Antibody changes at the interface with a Pseudomonas DUF3077 protein

The target is a DUF3077 domain-containing protein from Pseudomonas: MLKITPAQPLPTVEDSLNHAVELLRCASATAYETGDHLHGTQRDLAFAVMHLIDLARGAVEKSLDRLEA

The starting antibody Fv, numbered sequentially along each chain: VH: EVQLVQSGAEVKKPGESLKISCKGSGYTFHFSEIGWVRQMPGKGLEWMGIIFPYNSVTRYSPSFQGQVTISADKSITTAYLQWSSLKASDTAMYYCARSIPRLGGTYAYWGQGTLVTVSS VL: DIVMTQTPLSSPVTLGQPASISCRSSQSLVNYNGYNQLSWLQQRPGQPPRLLIYKGSNRASGVPDRFSGSGAGTDFTLKISRVEAEDVGVYYCMQNLGYKYTFGGGTKVEIK

All structures and binding outcomes here are computed predictions, not measurements.

1. Problem: Is VH V57W, in CDR-H2, a neutral change as far as binding goes? Solution: No, it is predicted to be highly detrimental. Valine rests against target A29 and T30, whereas the tryptophan candidate cannot be placed reliably on the target. The double ring is probably too bulky so close to the helix. The starting design remains the running best.

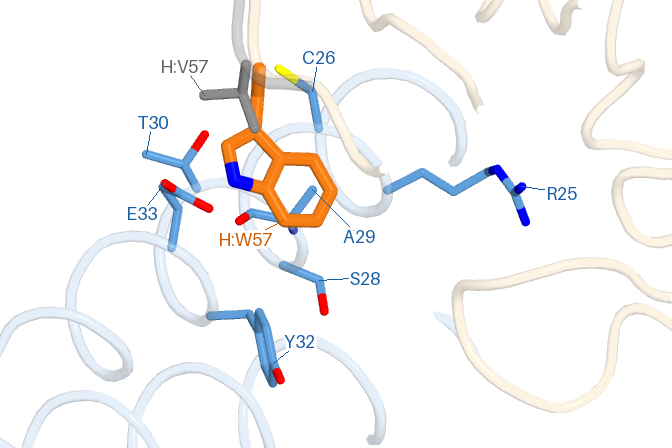
VH V57W near target A29, T30 and E33, with the old side chain gray, the new one orange and target residues blue. The close-ups each come from a single predicted structure, whose polar contacts are dashed; the text counts only contacts that most of the models share.

2. Problem: Is VH N55W, in CDR-H2, likely to make the binder stickier toward the target? Solution: No, it is predicted to be less sticky. Asparagine hydrogen-bonds to target T30, and with tryptophan no dependable binding arrangement emerges. A small polar group plausibly suits the threonine better than a large ring does. VH N55 stays.

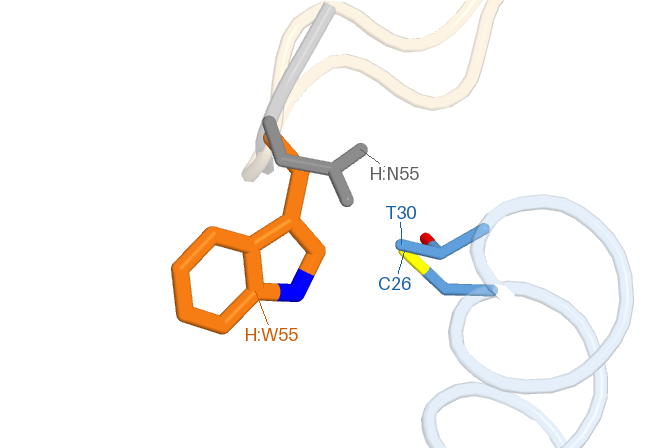
VH N55W beside target C26 and T30.

3. Problem: Rank VH F52N, in CDR-H2, against the running best: which binds more strongly? Solution: The running best, by a wide predicted margin. Phenylalanine covers target R25, C26 and A29, while asparagine leaves the complex uncertain. A short amide is probably a poor substitute for a broad nonpolar face on this turn of helix, so phenylalanine is kept.

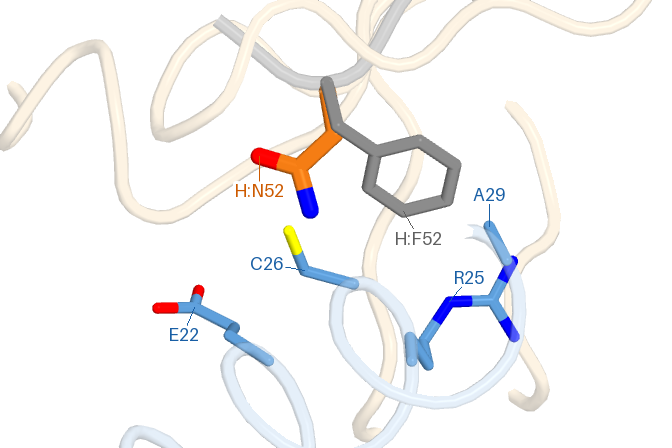
VH F52N with target E22, R25, C26 and A29.

4. Problem: Is VL Y32I, in CDR-L1, neutral for binding? Solution: No, it is predicted to be beneficial. Tyrosine lies against target D54 alone, while isoleucine also reaches H51 and L55, suggesting that a branched aliphatic group fits this patch better. Elsewhere, VH R102 switches its salt bridge from target E14 to D65, and VL N33 gains a hydrogen bond to the backbone of target D54; these shifts may contribute. This candidate becomes the running best.

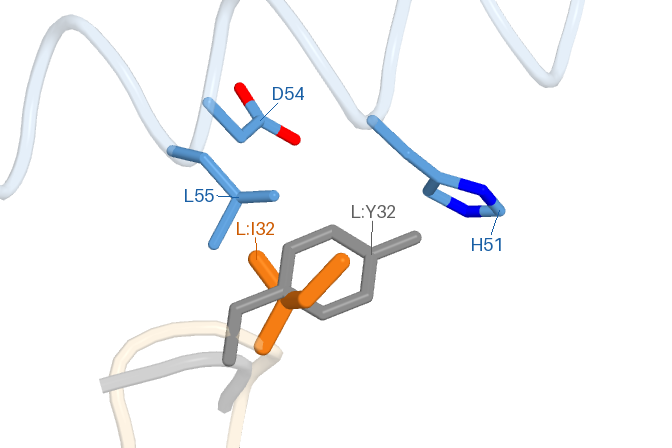
VL Y32I with target H51, D54 and L55.

5. Problem: Is VH F29L, in CDR-H1, likely to make the binder stickier? Solution: No, predicted binding is about unchanged. Neither side chain touches the target consistently. VH Y54 picks up target L23 as VH F31 lets it go, and VH P101 gains target V21, apparently with little net effect. The change is not carried forward.

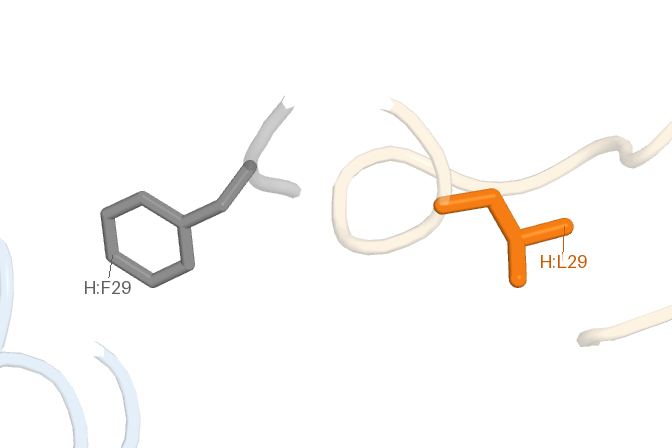
VH F29L, with no target residue close enough to draw.

6. Problem: Rank VH F31V, in CDR-H1, against the running best: which binds more strongly? Solution: Neither; they look equivalent in the prediction. Phenylalanine meets target H19, E22 and L23, while valine keeps no lasting contact, and VL Y99 gains target Y32. The ring's contacts may be worth less than they appear. The running best stands.

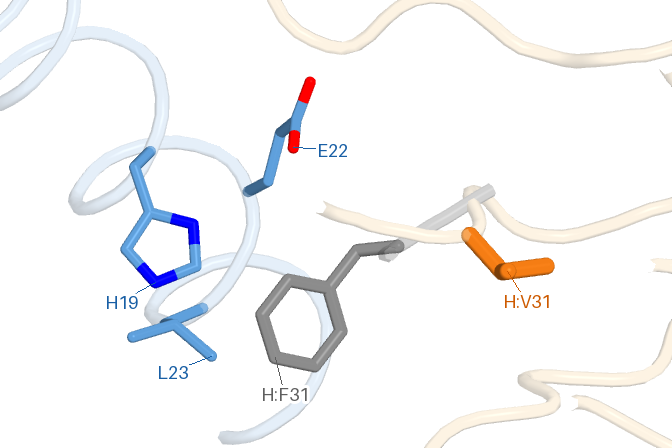
VH F31V near target H19, E22 and L23.

7. Problem: Is VH P101H, in CDR-H3, a neutral change? Solution: No, it is computed to be severely detrimental. Proline sits against target E22 and R25, and the histidine candidate has no trustworthy placement. Histidine may crowd the helix, or the loop may need proline's restricted backbone to hold its shape. Proline stays.

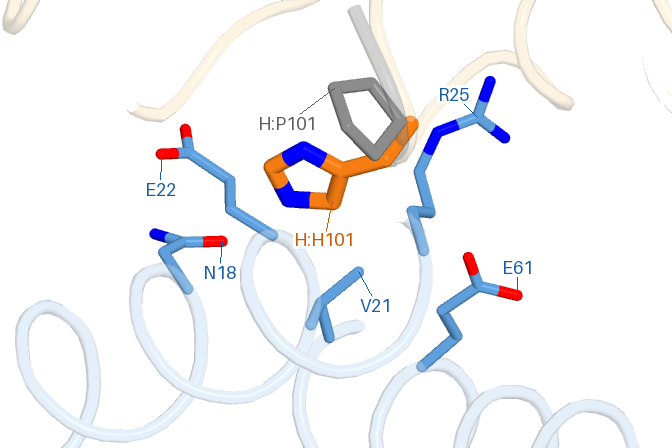
VH P101H among target N18, V21, E22 and R25.

8. Problem: Is VH E33Y, in CDR-H1, likely to make the binder stickier? Solution: No, it is expected to be less sticky. Glutamate forms a salt bridge with target R25. Tyrosine still touches R25 and adds packing and hydrogen bonds with target E22 and C26, but the binder shifts: VH F31 moves from target E22 and L23 to P11 and D15, and VH F52 from target A29 to H19. The new contacts apparently do not repay the lost charge pair, and glutamate is retained.

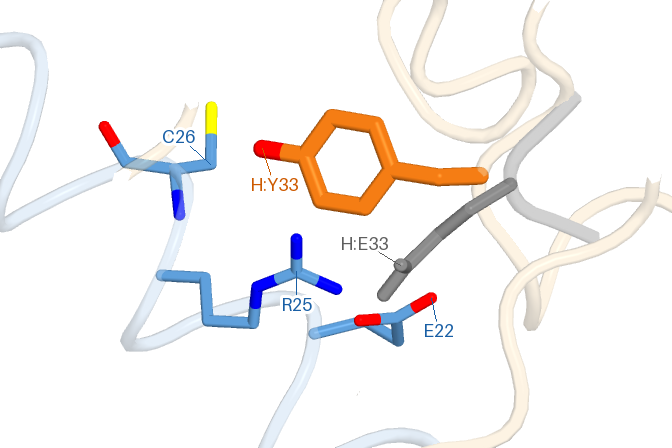
VH E33Y with target E22, R25 and C26.

9. Problem: Rank VH V57L against the running best: which holds the target more tightly? Solution: Neither; their predicted binding is similar. Valine now touches only target T30, and leucine extends to A29 and E33 as well. Meanwhile VH Y54 gains target H19 and E22, and VH F31 loses those and L23. Position 57 seems to tolerate modest growth, though not tryptophan's bulk. Valine remains.

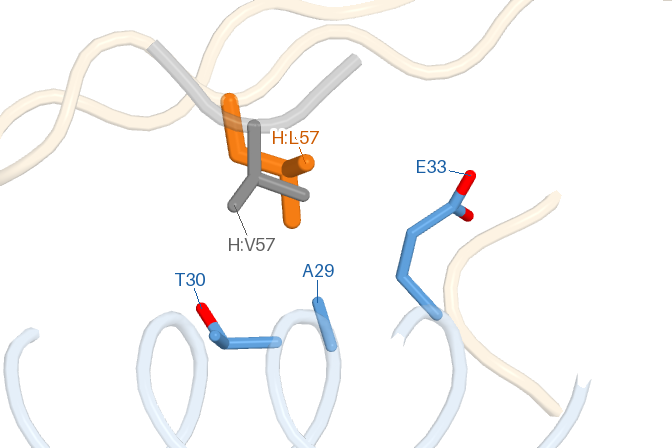
VH V57L beside target A29, T30 and E33.

10. Problem: Is VL Y99F, in CDR-L3, neutral as far as binding goes? Solution: No, the prediction is that it helps. Tyrosine lies across target R25, S28 and A29 and hydrogen-bonds to S28 and D54. Phenylalanine gives up the hydrogen bonds, keeps the packing and adds target Y32. A hydroxyl must shed water to enter an interface, and here its bonds may not cover that cost. This candidate is the new running best.

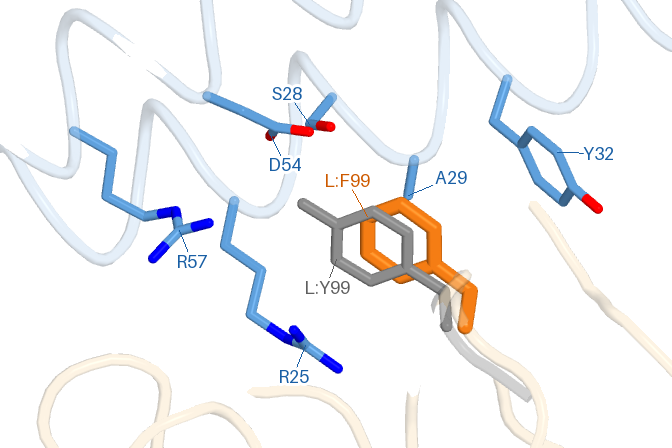
VL Y99F among target R25, S28, A29, Y32 and D54.

11. Problem: Is VL F99I likely to make the binder stickier? Solution: No, modelled binding weakens. Of target R25, S28, A29 and Y32, isoleucine retains only A29. The binder shifts, and although VH S32 gains a hydrogen bond to target E22, VH R59 loses its salt bridge to target D36. The site seems to need a ring's breadth as well as nonpolar character. Phenylalanine stays.

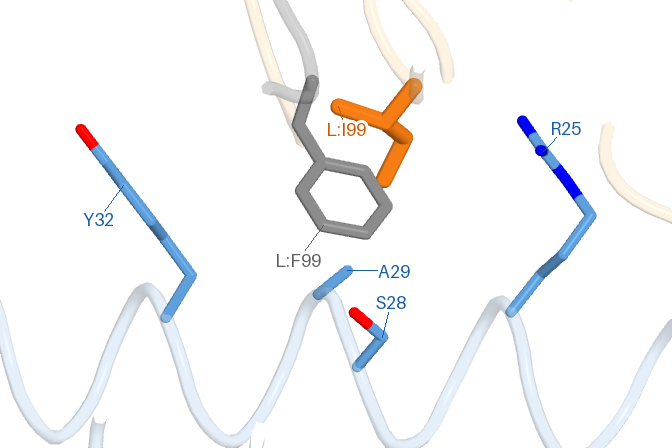
VL F99I with target R25, S28, A29 and Y32.

12. Problem: Rank VH T58H, in CDR-H2, against the running best: which binds more strongly? Solution: Neither; they are predicted to be about equal. Threonine and histidine both merely graze target E33, so the larger side chain probably has little to engage. The running best is unchanged.

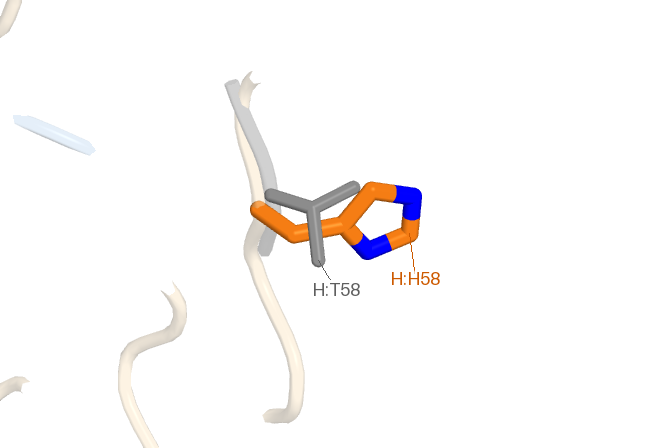
VH T58H, with no target residue within drawing range.

13. Problem: Is VH R102K, in CDR-H3, a neutral change? Solution: No, it is predicted to be detrimental. Arginine leans on target L64 and forms salt bridges with D65 and E68, while lysine keeps only the bridge to E68. The charge is the same, so arginine's reach and broad guanidinium group probably make the difference. Arginine is kept.

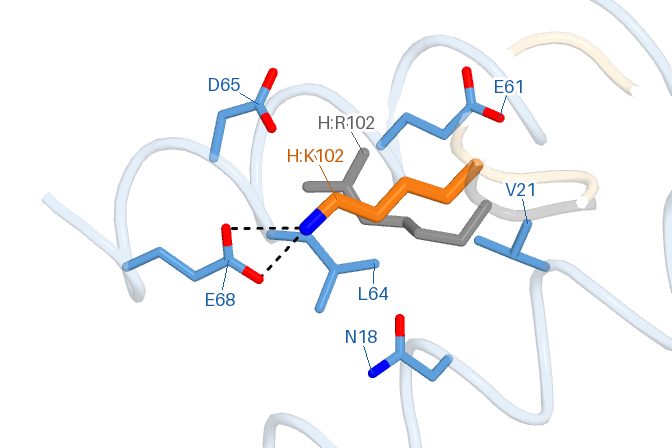
VH R102K near target L64, D65 and E68.

14. Problem: Is VL G98L, in CDR-L3, likely to make the binder stickier? Solution: Yes, it is predicted to be stickier. Glycine only brushes target Y32, whereas leucine settles against target M50. Covering that nonpolar methionine plausibly outweighs the contact lost between VH Y54 and target C26. This candidate takes over as the running best.

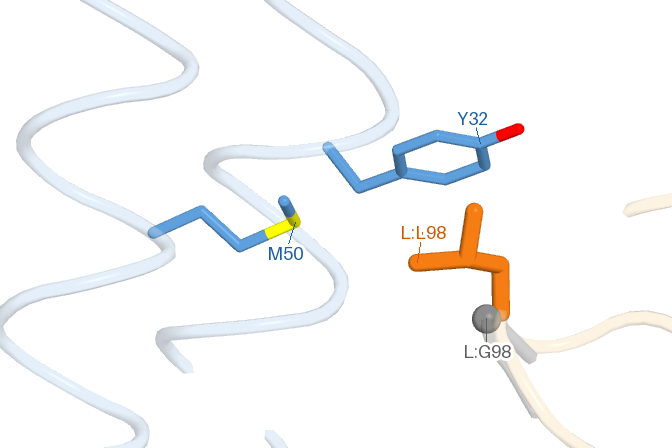
VL G98L with target Y32 and M50.

15. Problem: Rank VH T58V against the running best: which is the stronger binder? Solution: Neither; computed binding is much the same. Threonine skims target E33, and valine has no persistent contact. VH F52 also loses its packing with target R25 and C26, and the contacts do not explain why that costs so little. Threonine remains.

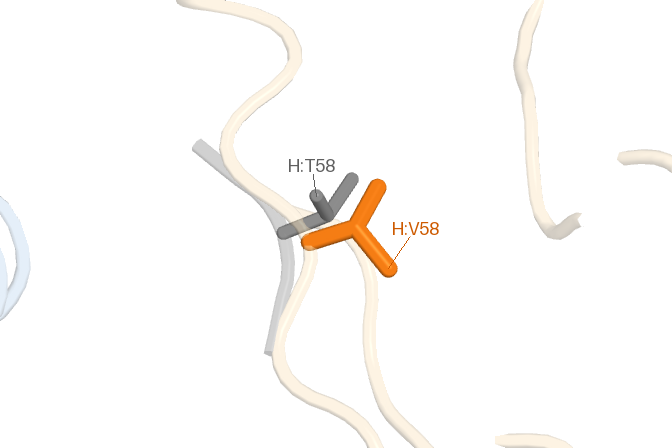
VH T58V, with no target residue near enough to show.

16. Problem: Is VL N33K, in CDR-L1, neutral for binding? Solution: No, it is predicted to do great harm. Asparagine hydrogen-bonds to the backbone of target D54, while lysine yields no credible model of the complex. Target D54 and E61 might seem to invite a positive charge, but a long lysine probably cannot reproduce the short amide's close fit. Asparagine stays.

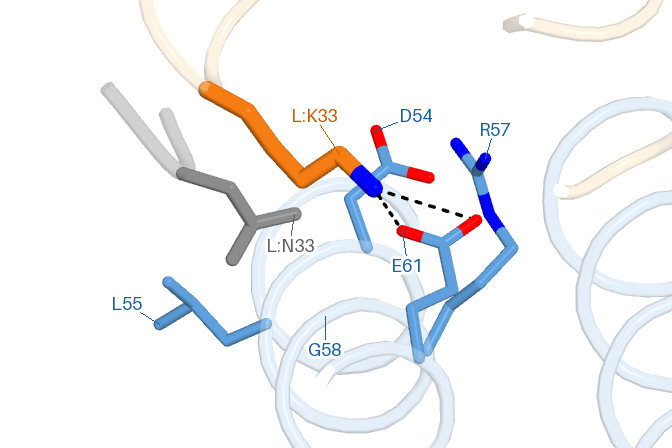
VL N33K near target D54, G58 and E61.

17. Problem: Is VL L98Q likely to make the binder stickier? Solution: No, it is expected to be less sticky. Glutamine touches target Y32 instead of M50. VH Y54 regains target C26, and VH R98 forms a salt bridge with target E22 as VH F31 leaves it. Leucine's advantage over both glycine and glutamine suggests that nonpolar contact with the methionine is what counts. Leucine is retained.

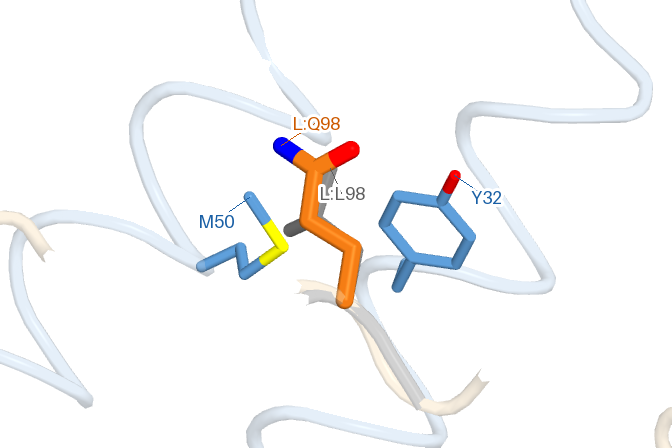
VL L98Q beside target Y32 and M50.

The overall best design carries VL Y32I/G98L/Y99F, has a confidently modelled interface and is predicted to bind far better than the start: VH: EVQLVQSGAEVKKPGESLKISCKGSGYTFHFSEIGWVRQMPGKGLEWMGIIFPYNSVTRYSPSFQGQVTISADKSITTAYLQWSSLKASDTAMYYCARSIPRLGGTYAYWGQGTLVTVSS VL: DIVMTQTPLSSPVTLGQPASISCRSSQSLVNINGYNQLSWLQQRPGQPPRLLIYKGSNRASGVPDRFSGSGAGTDFTLKISRVEAEDVGVYYCMQNLLFKYTFGGGTKVEIK

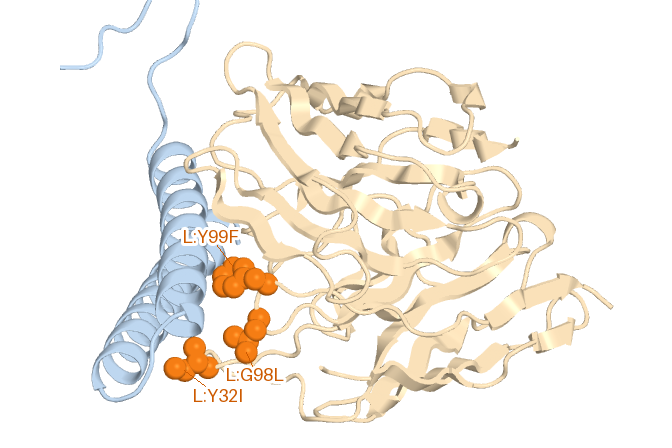
The final complex, with the target pale blue, the binder pale orange and side chains that differ from the start as orange spheres.

What, then, does this target want from a binder? In VL, the predictions favor nonpolar side chains of particular shapes: branched I32 against target H51 and L55, aliphatic L98 against target M50, and aromatic F99 across target R25, S28, A29 and Y32. In VH, they favor the F52 ring over target R25, C26 and A29, and compact P101 against target V21, E22 and R25.

Around this packing, they favor closely matched polar partners: acidic VH E33 for target R25, arginine at VH 102 for target D65 and E68, and short amides at VH 55 for target T30 and at VL 33 for the target D54 backbone. VH R59 also pairs with target E33 and D36, and VL Y35 and Y101 hydrogen-bond to target R57 and R25 respectively, though no candidate tests these positions.

VH 29, 31 and 58 tolerate the changes tried, as VH 57 tolerates leucine, without predicted gain. The predictions argue against tryptophan at VH 55 or 57, histidine at VH 101, lysine at VH 102 or VL 33, tyrosine at VH 33, glutamine at VL 98, and giving up the ring at VH 52 or VL 99.